Interviewer: The target is a DUF5615 domain-containing protein from Verrucomicrobiota, possibly a single domain of it: MLILDENYPESQVLRLRDWGIHVRVIGVELAQSGIKDDNLLPHLHRLSRPTLLTRDQDFFRAGLSHAKYCLVWLNVAEIRAAFFTRRFLSHPLFDTQAKRMGKVARVHPRGVHFWQLGERTLQATRWRDE

The starting nanobody, numbered sequentially along its chain, is: QVQLVESGGGLVQAGGSLRLSCAVSGRTSSISRVGWFRQAPGKEREFVAGILWRLNYPYVADSAKGRFTISRDNAKNSVYLQMDSLKPEDTALYYCAARSIDGTGEGDGPEEYDYWGQGTQVTVSS

Computed backbone of the complex, before any changes:
Amino acid sequence: MLILDENYPESQVLRLRDWGIHVRVIGVELAQSGIKDDNLLPHLHRLSRPTLLTRDQDFFRAGLSHAKYCLVWLNVAEIRAAFFTRRFLSHPLFDTQAKRMGKVARVHPRGVHFWQLGERTLQATRWRDE
Amino acid sequence: QVQLVESGGGLVQAGGSLRLSCAVSGRTSSISRVGWFRQAPGKEREFVAGILWRLNYPYVADSAKGRFTISRDNAKNSVYLQMDSLKPEDTALYYCAARSIDGTGEGDGPEEYDYWGQGTQVTVSS
């Protein structure tokens, strides 16, 4: 499932939904679950193979890698967040929930840098423009 | 709308240990980081350790690696700085600080932190 952080622009959320991309917004998820704690990790562990998309660079750390979720830092212009979200989800390395698990990714205009759980080296891939 | 209250400072012998506490209250959902800073006499305020609030992910400055540990108790909304193998050079006023979720800066300079406690004194005697 796709979870959008609070810093994901509302106009871009609407754009994803217009494209038929099913997303949940983290503030709504926390309120509906009754969890008062602002710690995201217990919440992510309750979800089925979540991918969290955020504009907060603090999420791009190798030590955050975990088998039960994917973290994605959108290092792109605010108005491009939906475009790069769709682009990321279409990339062969990330196009299924299973492929995303254990990854912590930085999405930027030229491609994706990512950590994979169990690997020490930051990995990189370019966008598939085809 | 976020309040921070430090406690646990005091006098300790070199090589000893001390645990600082920071009680975090108010709109804690608006916080992205909580950090510990210190200011020794005649020096600038410097970052010691931080925690990514929403991910419960601790990190420490190079000067604190292997000696200091930061942790969060979610039930109490408290942040702890465990200081071991204390040296006279660790003598300082220790501050707890919080950065808003709206912050975009990369580093942990004091200017990145929006809310500050009043500080707790740590004195390490030789």

What is the site like?

Designer: It is rich in acids. Target loops supply Asp5, Glu6, Asp37, Asp38 and Asp56, along with Asn7, Asn39, Arg55 and Arg61. Helices contribute Gln57, Asp58 and the hydrophobic Leu40, Leu41, Phe59 and Leu64. Every structure and binding outcome here is computed, not measured. Each mutant is built on and compared with the best design so far, the incumbent.

Interviewer: Take D108N. The binder's Asp108, in CDR3, has no steady target contact.

Designer: Predicted affinity falls. Asn108 makes no steady contact either, but the pose shifts and the binder's Thr28 and Trp53 lose hydrogen bonds to target Asp38. The effect seems indirect.

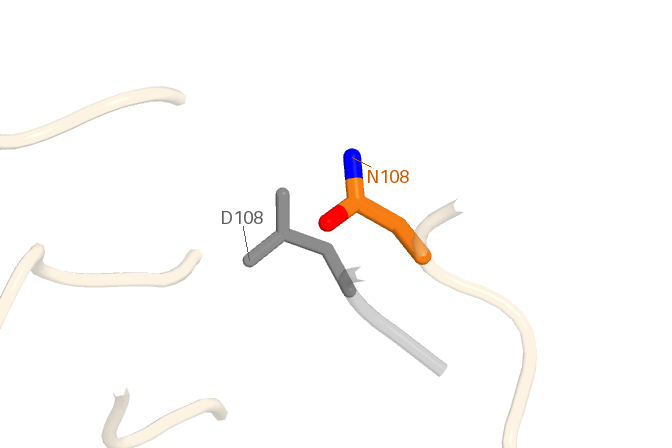
D108N has no target residue near enough to draw; close-ups show old side chains in gray, new ones in orange and target residues in blue. Each close-up shows one of several predicted models, with close polar atoms joined by dashes; the discussion ignores those that don't recur across predictions.

Interviewer: And R33G? Arg33, in the binder's CDR1, packs against and salt-bridges target Asp58, though it lies near the like-charged Arg61.

Designer: The modelled interface deteriorates sharply, and no reliable pose emerges. Losing the salt bridge and packing probably outweighs any relief from repulsion.

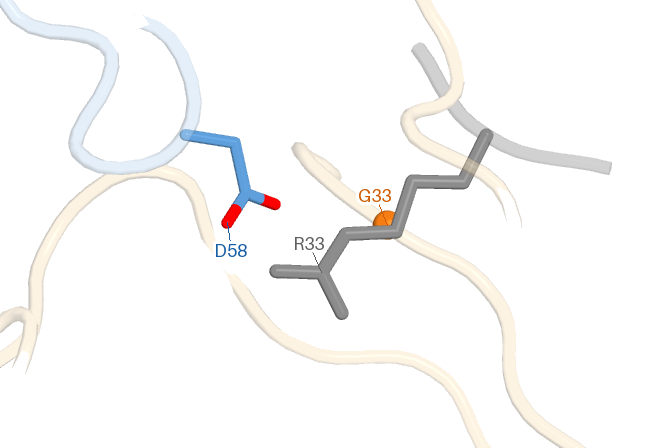
R33G is shown beside target Asp58.

Interviewer: In I101W, the binder's CDR3 residue Ile101 only grazes target Glu6.

Designer: This is expected to enhance affinity, and it becomes the incumbent. Trp101 lies against target Asn7, Arg55 and Asp56, so the broad ring plausibly covers surface that was going unused.

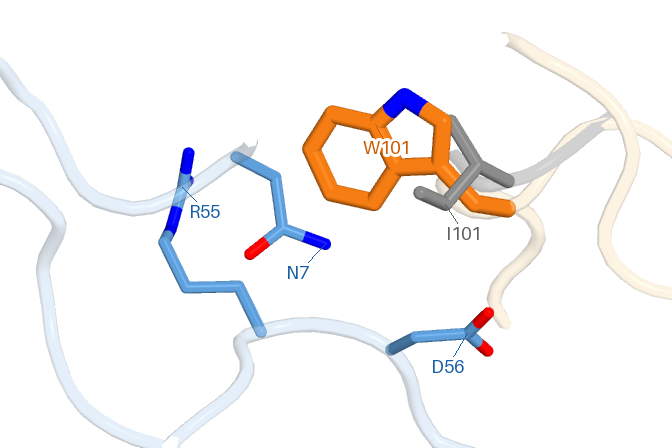
I101W is shown with target Asn7, Arg55 and Asp56, the old binder laid onto the new pose.

Interviewer: What about E106P? The binder's Glu106, also in CDR3, now just brushes target Gln57.

Designer: Predicted affinity rises, so the mutation stays. Pro106 has no steady target contact, while the binder's Arg72 gains a salt bridge to target Asp38. Proline may stiffen the loop, or it may help to remove an acid near an acidic site.

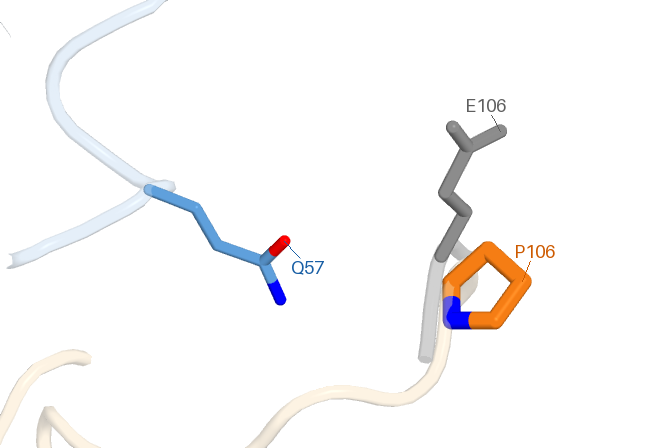
E106P is shown beside target Gln57.

Interviewer: Consider S32A/Y57E/W101I/D102Y. The binder's Ser32 hydrogen-bonds to target Asp58, and its Tyr57, in CDR2, rests on Gly63 and Leu64. Trp101 covers Asn7, Arg55 and Asp56, while Asp102 has no steady partner.

Designer: The modelled interface improves, and this is the new incumbent. In a shifted pose, the binder's Glu57 salt-bridges target Arg61 and its Tyr102 hydrogen-bonds to Glu78. The restored Ile101 packs on Arg55 and Asp56, and Ala32 barely reaches Asp56 and Asp58. The new polar pairings could help, but no single mutation can take the credit.

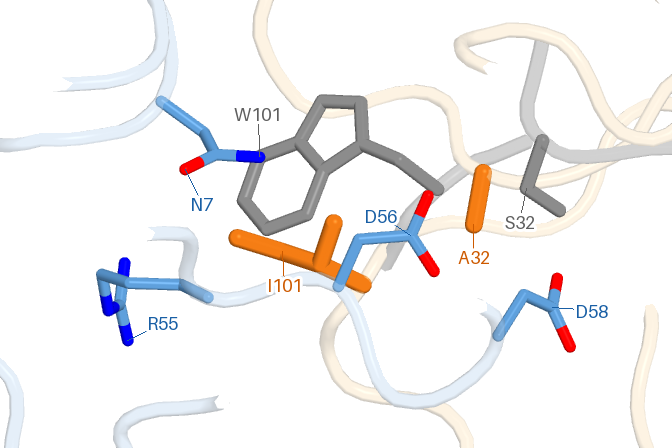
W101I and S32A are shown with target Asn7, Arg55, Asp56 and Asp58.

Interviewer: How does E57D/R99Y/I101L/Y102W fare? The binder's Glu57, Ile101 and Tyr102 hold the contacts you just described, and its Arg99, in CDR3, skims target Gln57.

Designer: It is far less likely to bind, by the model, with no dependable pose. Aspartate may be too short to reach target Arg61, and tryptophan lacks tyrosine's hydroxyl, but the causes cannot be separated.

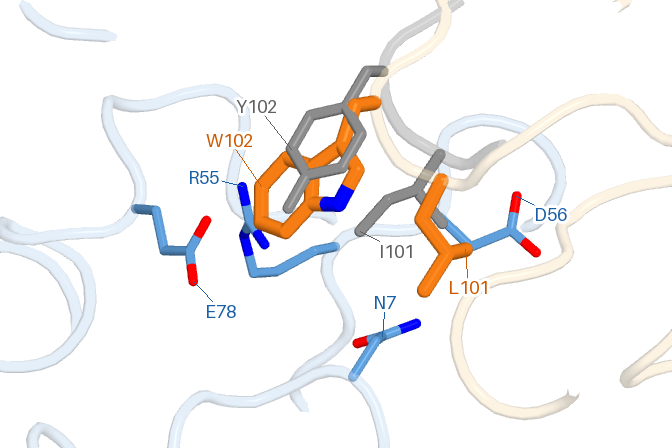
I101L and Y102W, laid onto the earlier pose, are shown with target Asn7, Arg55, Asp56 and Glu78.

Interviewer: R33K changes the binder's Arg33, still salt-bridged to target Asp58.

Designer: That is expected to be a much weaker binder. Lys33 hardly touches Asp58, and the pose shifts. Together with the glycine result, this suggests that charge alone is insufficient and that arginine's reach and forked tip matter.

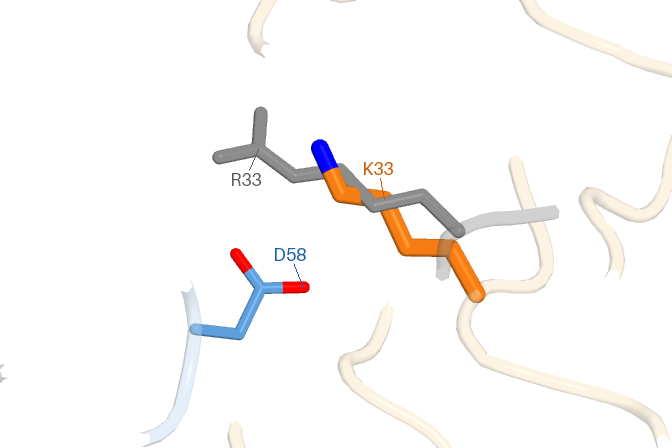
R33K is shown beside target Asp58.

Interviewer: Take S29K/R54N/I101Y/Y102R. The binder's Ser29, in CDR1, touches target Glu6. Its Arg54, in CDR2, salt-bridges Asp5 and Glu6 and packs on Phe59. Ile101 meets Arg55 and Asp56, and Tyr102 bonds to Glu78.

Designer: The set is expected to reduce affinity. The binder's Lys29 salt-bridges target Glu6, Tyr101 hydrogen-bonds to Asn7, and Asn54 bonds to Asp56 while keeping Phe59. Arg102 finds no steady partner. The lost Arg54 salt bridges may outweigh those gains, though this mutant doesn't isolate them.

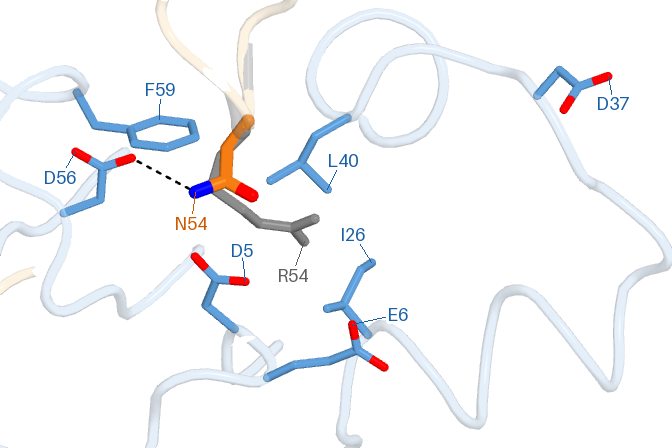
R54N is shown among target residues including Asp5, Glu6, Asp56 and Phe59.

Interviewer: What happens with L52W? Leu52, in the binder's CDR2, sits against target Asp58.

Designer: Predicted affinity falls steeply. Trp52 hydrogen-bonds to Asp58 and packs on both it and Arg61, so the contacts don't explain the drop. The ring may simply be too bulky here.

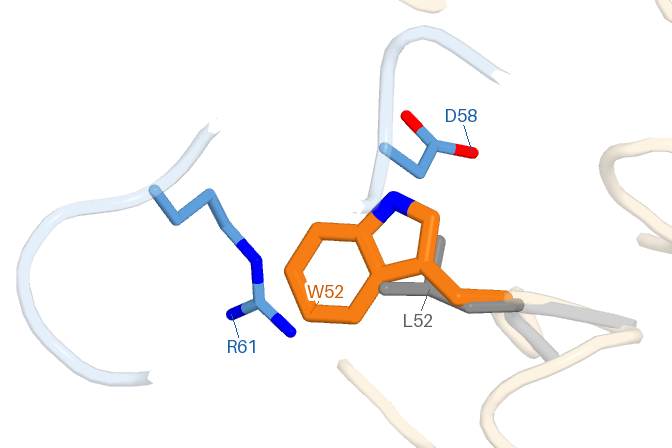
L52W is shown with target Asp58 and Arg61.

Interviewer: And S29R/N56W/I101M/Y102F? The binder's Ser29 touches target Glu6, and its Asn56, in CDR2, hydrogen-bonds to Asn39. Ile101 still meets Arg55 and Asp56, and Tyr102 still bonds to Glu78.

Designer: The modelled interface deteriorates. The pose moves, with the binder's Arg29 salt-bridging target Glu6, Trp56 resting on Asn39, and Met101 and Phe102 gathering at Asn7. Losing the hydrogen bonds to Asn39 and Glu78 may contribute, but the blame cannot be assigned.

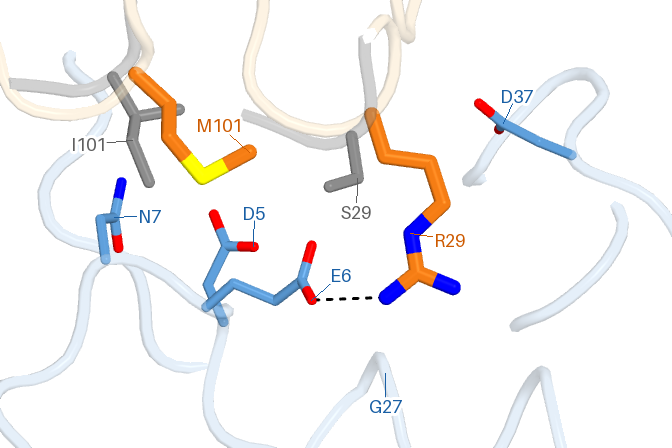
I101M and S29R are shown with target residues including Asp5, Glu6 and Asn7, the old binder laid onto the new pose.

Interviewer: In L55F, the binder's CDR2 residue Leu55 starts out nestled against target Leu41, Asp58, Phe59 and Leu64.

Designer: By the model, this mutant is much less likely to bind. Phe55 keeps those neighbours and adds a backbone hydrogen bond to target Asn39, but the binder's Leu52 leaves Asp58 and its Arg54 leaves Glu6. The larger ring perhaps disturbs how the loop sits.

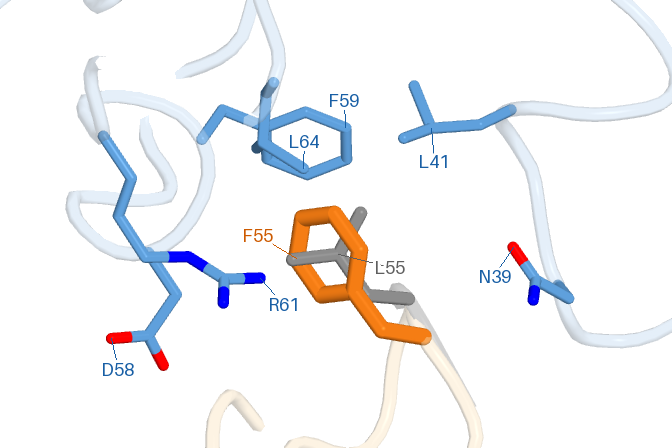
L55F is shown with target Asn39, Leu41, Asp58, Phe59, Arg61 and Leu64.

Interviewer: What of T104Y? Thr104, in the binder's CDR3, makes only glancing contact with target Gln57.

Designer: Predicted affinity is essentially unchanged, so the incumbent stays. Tyr104 scarcely touches Gln57 either, which suggests the ring has little to engage.

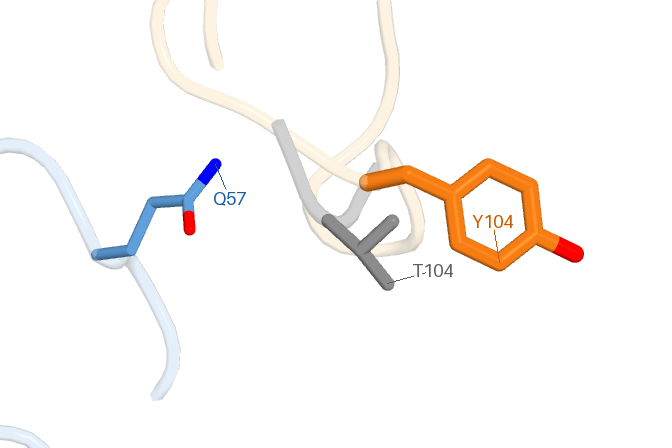
T104Y is shown beside target Gln57.

Interviewer: L55I again changes the binder's Leu55, packed on target Leu41, Asp58, Phe59 and Leu64.

Designer: It is expected to be a stronger binder, and becomes the incumbent. Ile55 keeps the hydrophobic partners and leaves Asp58. The binder's Thr28 and Trp53 regain hydrogen bonds to target Asp38. Arg54 leaves Glu6 here too, so that loss alone cannot explain the phenylalanine result. A compact, branched side chain probably fits this patch better.

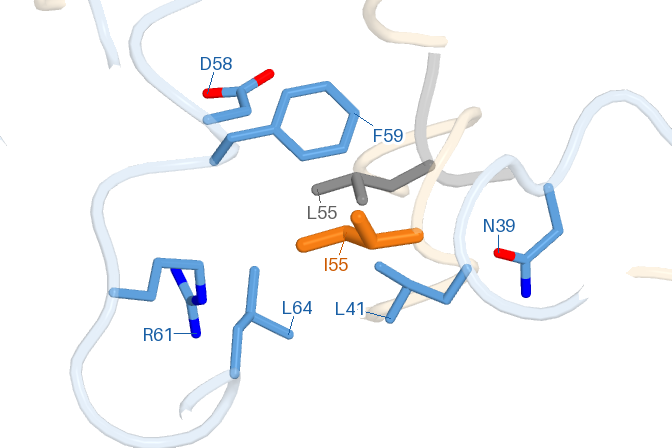
L55I is shown with target Asn39, Leu41, Asp58, Phe59, Arg61 and Leu64.

Interviewer: How about R54W? The binder's Arg54 now salt-bridges target Asp5 and Asp56, packs on Leu40 and Phe59, and shares a backbone hydrogen bond with Leu40.

Designer: This is expected to reduce affinity greatly, and the model cannot place the mutant with confidence. Like asparagine earlier, tryptophan has no positive charge for the acids, and its rigid bulk may fit poorly.

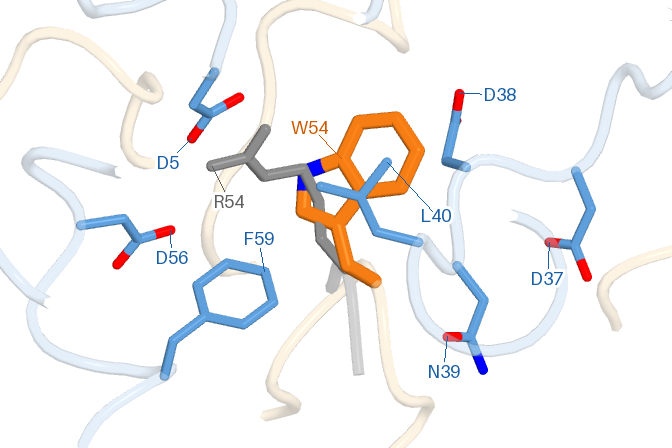
R54W, laid onto the earlier pose, is shown among target residues including Asp5, Leu40, Asp56 and Phe59.

Interviewer: And S29F? The binder's Ser29 now only brushes target Glu6 and Asp38.

Designer: Predicted affinity falls. Phe29 packs on Asp38, where a nonpolar ring may be a poor neighbour for a carboxylate. The lysine and arginine mutants also lost ground, so small size may matter, though both carried other mutations.

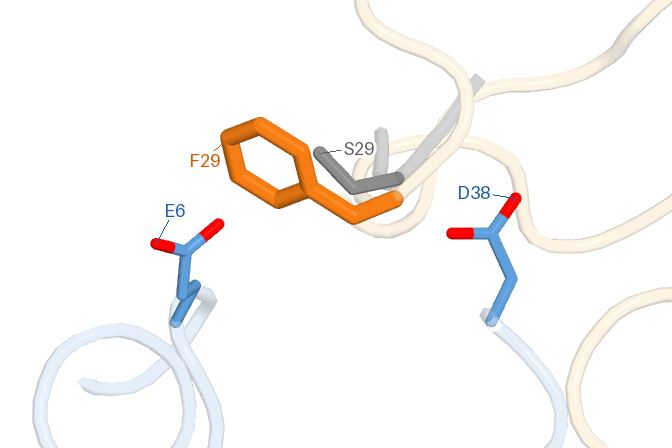
S29F is shown with target Glu6 and Asp38.

Interviewer: Which design is best overall?

Designer: The incumbent carrying S32A/L55I/Y57E/D102Y/E106P, with Ile101 back as it began. Its modelled interface is confident and far better than the starting one. The sequence is: QVQLVESGGGLVQAGGSLRLSCAVSGRTSSIARVGWFRQAPGKEREFVAGILWRINEPYVADSAKGRFTISRDNAKNSVYLQMDSLKPEDTALYYCAARSIYGTGPGDGPEEYDYWGQGTQVTVSS

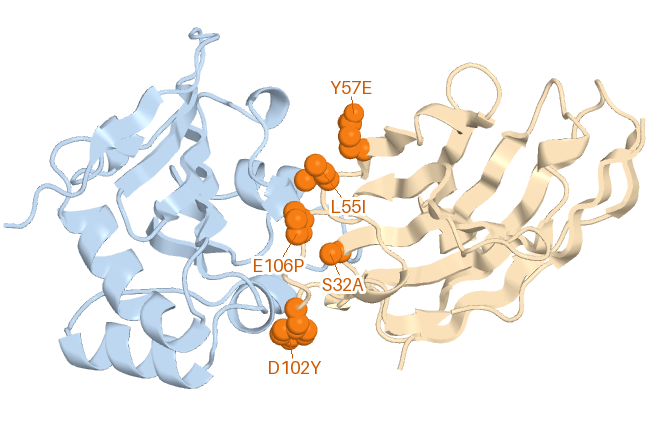
The final complex shows the target in pale blue, the binder in pale orange and the side chains that differ from the start as orange spheres.

Interviewer: So what does this target want from a binder?

Designer: The predictions favor well-placed arginines beside a snug hydrophobic contact. The binder's Arg33 pairs with target Asp58, and its Arg54 with Asp5 and Asp56. Position 55 suits isoleucine against target Leu41, Phe59 and Leu64, and position 52 prefers leucine to tryptophan beside Asp58 and Arg61.

Around that core, the binder's Thr28 and Trp53 hydrogen-bond to target Asp38, Arg27 salt-bridges Glu6, and Ile101 and Tyr102 pack on Asn7, though these roles are less directly tested. Away from steady contact, the predictions favor proline at 106 and keeping aspartate at 108.

They argue against replacing Arg33, even with lysine, against giving up Arg54, and against large aromatic rings at 29, 52, 54 or 55. Added contacts do not by themselves mean a better modelled interface.